A cysteine in a loop stood out at this arginine-rich site on a bacterial MOSC domain-containing protein. Facing it was a helical minibinder of 93 residues. All structures and binding effects described here, however plausible, were computed rather than measured.

Target: MKTIRDLNKPPQIEGRVEVIVVRGSPRESARTVASTMALAGIGLAEDRLGQRGEAELSTRQVTLIQAEHLDVIASLARVDQVDPVGLRRNLVVSGINLLALKNARLQVGDALLEIVGPCQPCSRMEETIGPGGYAAMRGHGGMTARVITTGSISVGDIVKAEP

Starting binder: GVAAALNDPALTEYDKRIFRFLYKEATYYLDLVRAVIESGDRSPENEDYLLELLDDAYDVFNEMDFYFEYISPYAMDVLYELEDELARLLASR

Predicted complex (target, then binder):
Amino acid sequence: MKTIRDLNKPPQIEGRVEVIVVRGSPRESARTVASTMALAGIGLAEDRLGQRGEAELSTRQVTLIQAEHLDVIASLARVDQVDPVGLRRNLVVSGINLLALKNARLQVGDALLEIVGPCQPCSRMEETIGPGGYAAMRGHGGMTARVITTGSISVGDIVKAEP
Amino acid sequence: GVAAALNDPALTEYDKRIFRFLYKEATYYLDLVRAVIESGDRSPENEDYLLELLDDAYDVFNEMDFYFEYISPYAMDVLYELEDELARLLASR
């Protein structure tokens, strides 16, 4: 019989990288890429945090959102779909519950990340999603992470919690 | 204030490094927001830029809130002062 402690352990579930989004500066448009390099202590190579000094102290080196939550947000905001490019999230991942992984380590392709905490929606979600978009994203906005081990991340890569 | 946060005995030296980094990041974005607002340039390009800067500032504020909320009321007071300053800048437009 499983204990409550046993039931609270994260399951061994594999997810997948669905979309990778980067933006090099505030004046540049966000874009999708097929692959990138996650740089330990920095973030993604083509992302604006990866291009600034002192990034190793940030708890927001990489941001992730669950692909399933894009559907939830779309439903709550009464729109057909939510385009991940505008959400200010680096990695769209499917098949894994990021909220259960706070302070856990997550293998994403060849990189190792540490999930830090929830990523709050920004004020621009009303413009990006439409009326009610900010509220629709509350609780479904994903998680922030640090990069622990440098490695490549590509669309289609396996995502899994480290034991 | 800042001095009170940096002298808070509840913070480790690592916590103080994080605080200094986040405070520097917050003031960097606030200074950029101030410059855009003071320019008076309301072109669509600068309005988009301002919105991106505000999002960047709020990201830093959220990071400060997440890290210090249950650790240091002095650090949280600094965050509240930064939020008040941003609100004053936006009200001045």

Each candidate carried one binder mutation and was compared with the reference, the best design up to that point.

## Candidate 1: E63->K

E63->K was predicted to weaken binding. In binder helix 3, E63 had packed against target T59 and hydrogen-bonded to S58, T59 and the T59 backbone. The lysine variant could not be placed reliably, perhaps because lysine cannot accept hydrogen bonds as glutamate does.

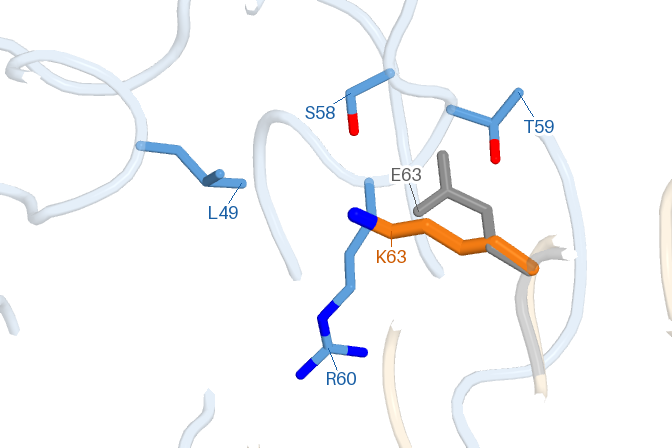
E63->K overlaid on the reference pose, with the old side chain gray, the new one orange and target L49, S58, T59 and R60 blue. Here and below, any dashes link polar atoms that lie close in one sampled model; the text follows the consensus of the predictions, so the two can differ.

## Candidate 2: Y49->T

Y49->T was expected to reduce affinity. The tyrosine, also in helix 3, had rested against target loop residues P26 and R27. No dependable pose emerged with threonine, which was probably too small to replace a ring lying against proline and arginine.

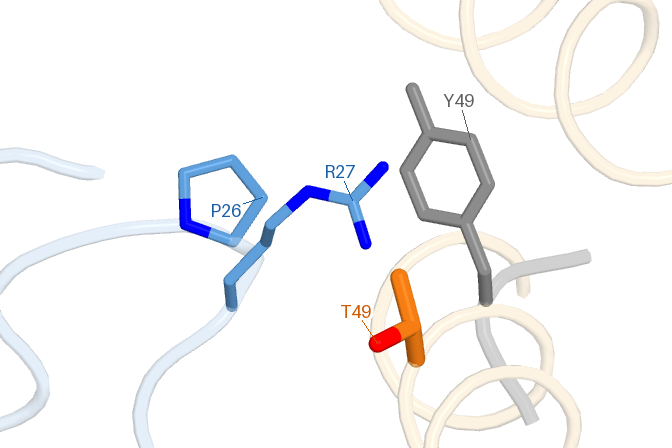
Y49->T beside target P26 and R27.

## Candidate 3: D59->Y

With D59->Y, the modelled interaction got weaker. From helix 3, D59 had formed salt bridges with target R60 and R88. The variant's placement was uncertain, but a bulky, neutral ring presumably made a poor substitute for a compact acid between two arginines.

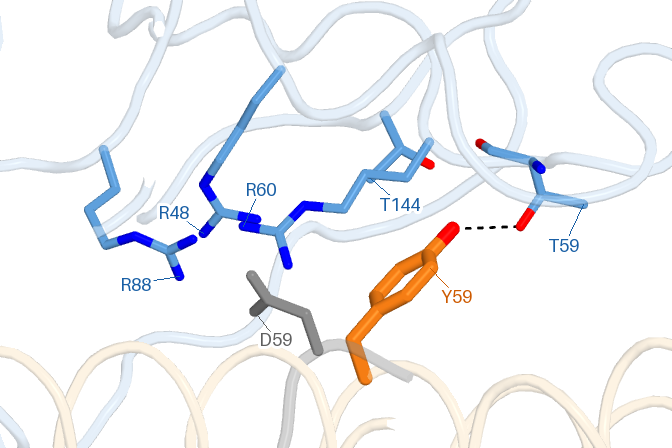
D59->Y among target R48, T59, R60 and R88.

## Candidate 4: D56->E

D56->E was computed to be roughly neutral and was not kept. Either acid reached from helix 3 to form salt bridges with target R48 and R88, suggesting some tolerance for length. Extra packing, by E56 on target R48 and binder E63 on target R60, brought no clear benefit.

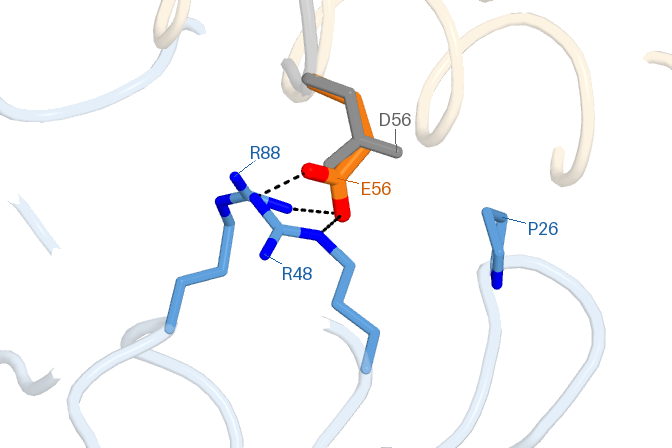
D56->E with target P26, R48 and R88.

## Candidate 5: F21->V

F21->V was computed to be unfavorable. In helix 2, F21 had nestled against target E54, L57 and S58. Valine gave no trustworthy pose, and although hydrophobic, it probably offered too little surface to span these residues.

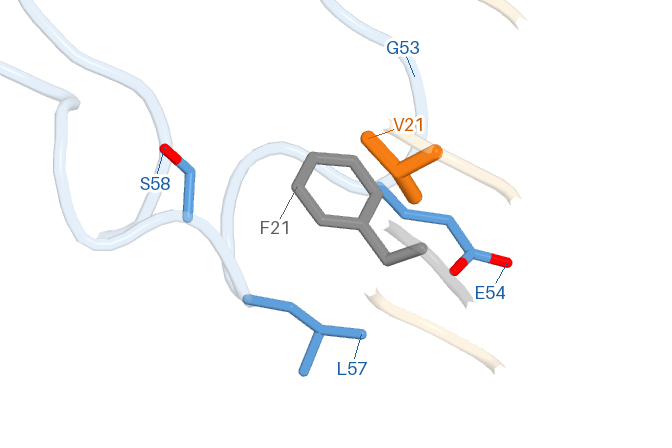
F21->V facing target G53, E54, L57 and S58.

## Candidate 6: E63->R

Weaker binding was predicted for E63->R. The glutamate's hydrogen bonds to target S58 and T59 gave way to an uncertain arrangement. Like lysine, arginine donates hydrogen bonds rather than accepting them, and its charge may also have been unwelcome near target R60.

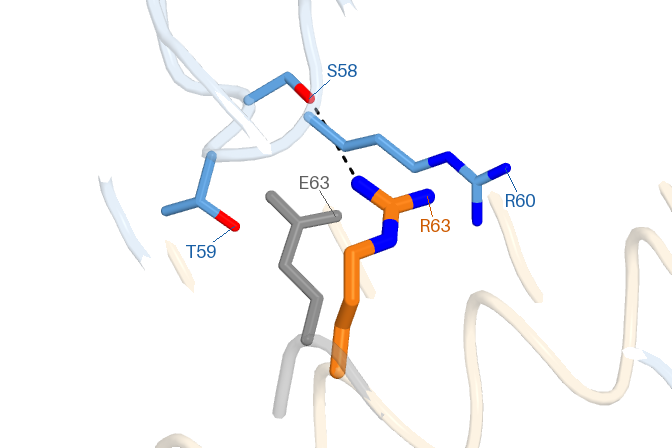
E63->R near target S58, T59 and R60.

## Candidate 7: Y49->E

Y49->E was expected to reduce affinity. An acid could in principle pair with target R27, but no reliable complex was obtained. Losing the ring that had covered target P26 and R27 was the likely cost.

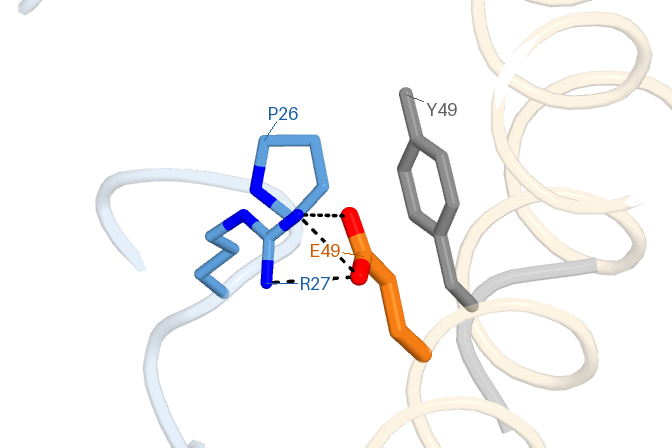
Y49->E next to target P26 and R27.

## Candidate 8: E63->T

The modelled interaction weakened with E63->T. Its pose was unresolved, but threonine was probably too short to reproduce the glutamate's bonds to target S58 and T59. Since threonine is neutral, added positive charge could not explain every loss at this position.

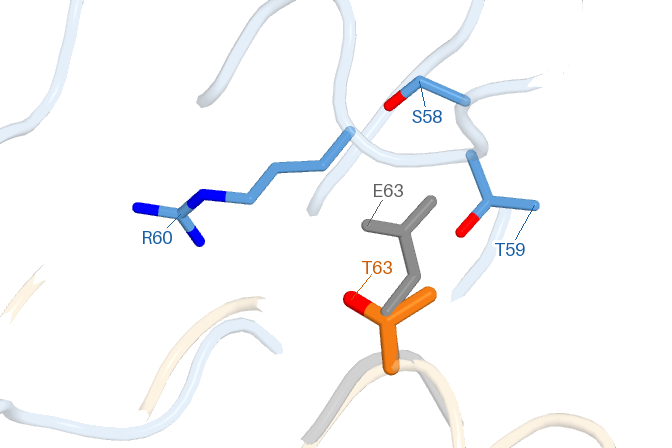
E63->T overlaid on the reference pose, with target S58, T59 and R60.

## Candidate 9: Y58->E

Y58->E was predicted to strengthen binding greatly, and this candidate became the reference. The tyrosine in helix 3 had made no lasting contact with the target. Glutamate packed against target C122 and S123 and hydrogen-bonded to both the side chain and backbone of S123.

Target S123 lay at the start of a helix, where exposed backbone NH groups commonly welcome a carboxylate, a plausible source of the gain. Elsewhere, binder D55 gained a salt bridge to target R88, while binder E25 lost one to target R52.

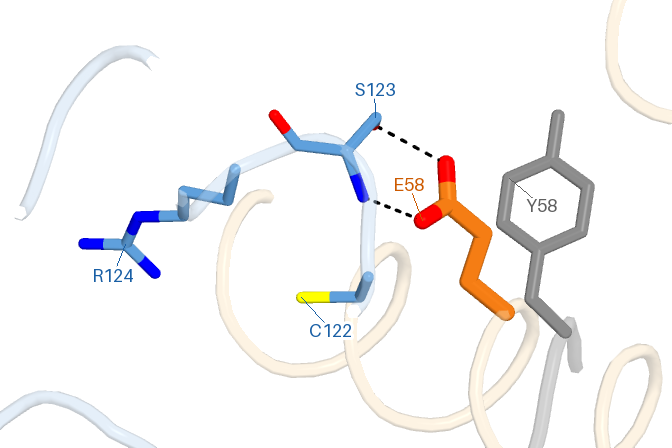
Y58->E with target C122, S123 and R124.

## Candidate 10: F21->L

Against the new reference, F21->L was expected to reduce affinity sharply. Without the ring that had lain against target E54, L57 and S58, the binder could not be positioned with confidence. Together with the valine result, this suggested that the patch needed a broad aromatic face.

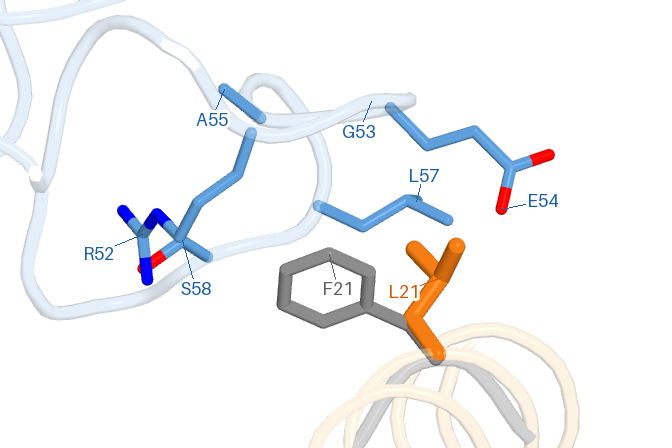
F21->L overlaid on the reference pose, near target R52, E54, L57 and S58.

## Candidate 11: Y49->E

Y49->E, now in a binder carrying E58, was computed to be strongly unfavorable. This time the glutamate touched target R27 and formed a salt bridge with it, but the tyrosine's contact with target P26 was gone. A charge pair apparently could not repay the lost ring packing.

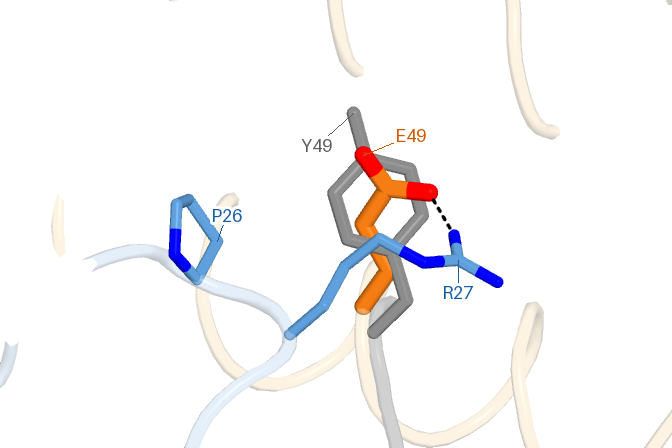
Y49->E alongside target P26 and R27.

## Candidate 12: K24->R

K24->R was expected to enhance affinity and was carried forward. The lysine in helix 2 had paired with target E54 in the starting design but held no steady contact in the current reference. Arginine formed that salt bridge and also hydrogen-bonded to the backbone of target G53. Its longer reach and multiple donors probably let it engage both loop residues at once.

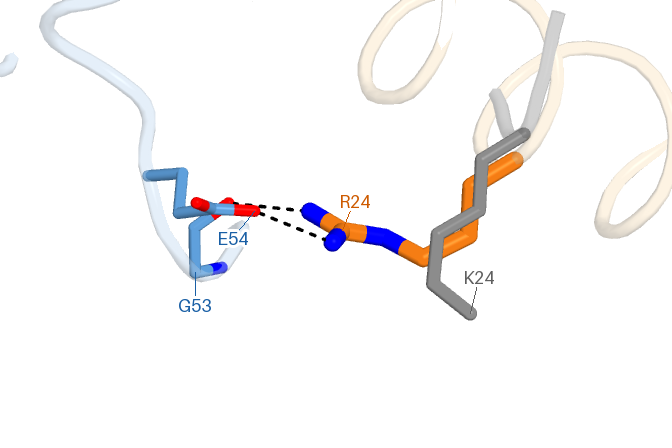
K24->R facing target G53 and E54.

## Candidate 13: Y49->I

The modelled interaction got much weaker with Y49->I. Whereas tyrosine had covered target P26 and R27, isoleucine only grazed R27. Binder N46 also lost its hydrogen bond to target R27, and binder E52 and E63 lost packing on target P26 and T59, respectively. Polar, acidic and aliphatic replacements had all fallen short, pointing to the ring's size and shape.

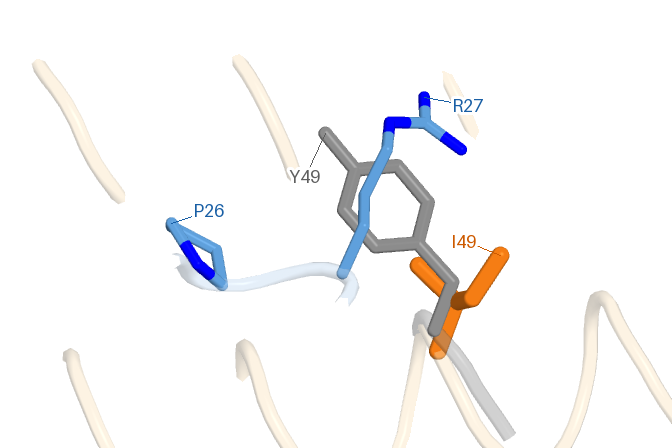
Y49->I beside target P26 and R27.

## Candidate 14: A3->E

A3->E left predicted binding essentially unchanged, so the reference stood. Neither side chain at this helix 1 position made steady contact with the target. Extra negative charge away from the interface seemed to offer little.

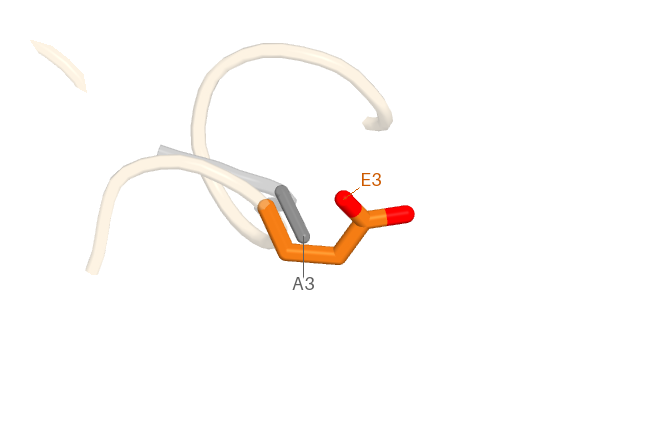
A3->E, with no target residue close enough to be drawn.

## Candidate 15: E63->D

E63->D was predicted to weaken binding severely. Aspartate kept the charge but traded the hydrogen bonds to target S58 and T59 for a salt bridge with R60. Binder D59 lost its own bridge to that arginine, and binder R24 lost its bonds to target G53 and E54, although binder F66 gained packing on target P118. Taken together, the replacements at position 63 implied a need for both a carboxylate and the reach of glutamate.

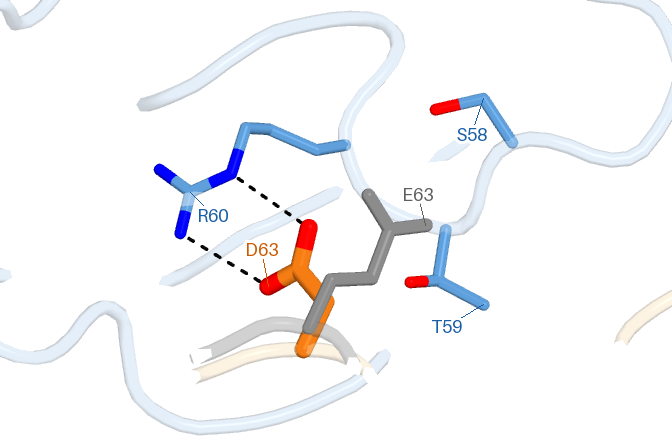
E63->D near target S58, T59 and R60.

## Candidate 16: D55->A

D55->A was computed to be favorable and was kept. In helix 3, the aspartate had touched target R88, C122 and R124 and formed a salt bridge with R124. Alanine retained only the packing against R88 and C122.

Meanwhile, binder D48 took up a salt bridge with target R124, binder L51 gained contact with target E127, and binder E52 lost contact with target P26. A small side chain may have eased crowding among the binder's acids while freeing the arginine for another partner.

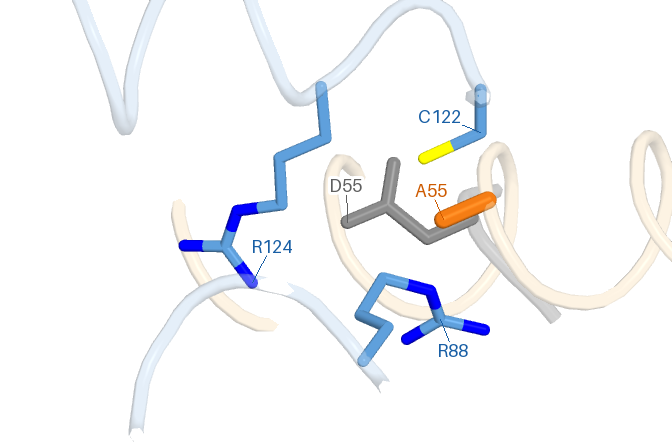
D55->A among target R88, C122 and R124.

## What the target wanted

The best design was candidate 16, Y58->E/K24->R/D55->A, with a confidently modelled interface and far stronger predicted binding than the start.

Final binder: GVAAALNDPALTEYDKRIFRFLYREATYYLDLVRAVIESGDRSPENEDYLLELLADAEDVFNEMDFYFEYISPYAMDVLYELEDELARLLASR

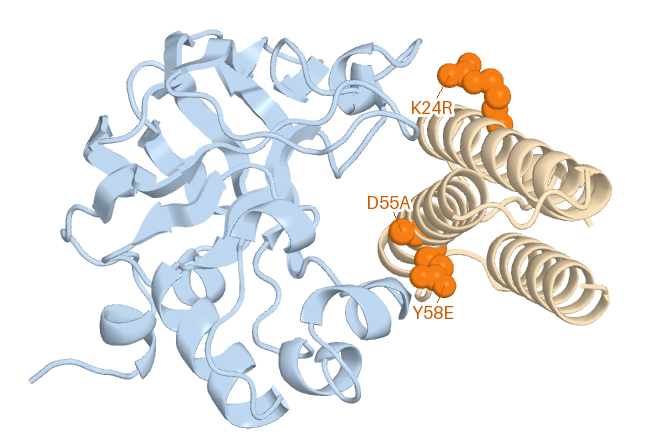
The final complex, with the target pale blue, the binder pale orange and side chains that differ from the start as orange spheres.

The predictions favored an acidic face on binder helix 3. There E52, D56 and D59 together engaged target R23, R48, R60, R88 and R124. Position 56 accepted either acid, whereas position 52 was never varied. Glutamate was favored at binder position 58, bonding to target S123, and at 63, bonding to target S58 and T59. Amid these acids, position 55 fared better as a small alanine against target R88 and C122.

The models also favored two aromatic anchors on the binder: F21 against the target patch around L57, and Y49 against target P26 and R27. At binder position 24, arginine was preferred to lysine for reaching target G53 and E54.

The predictions argued against replacing either ring with a nonaromatic side chain, exchanging binder D59 for a bulky neutral residue, or shortening binder E63 or reversing its charge. Even at this arginine-rich site, a new salt bridge did not appear to compensate for lost ring packing or well-placed hydrogen bonds.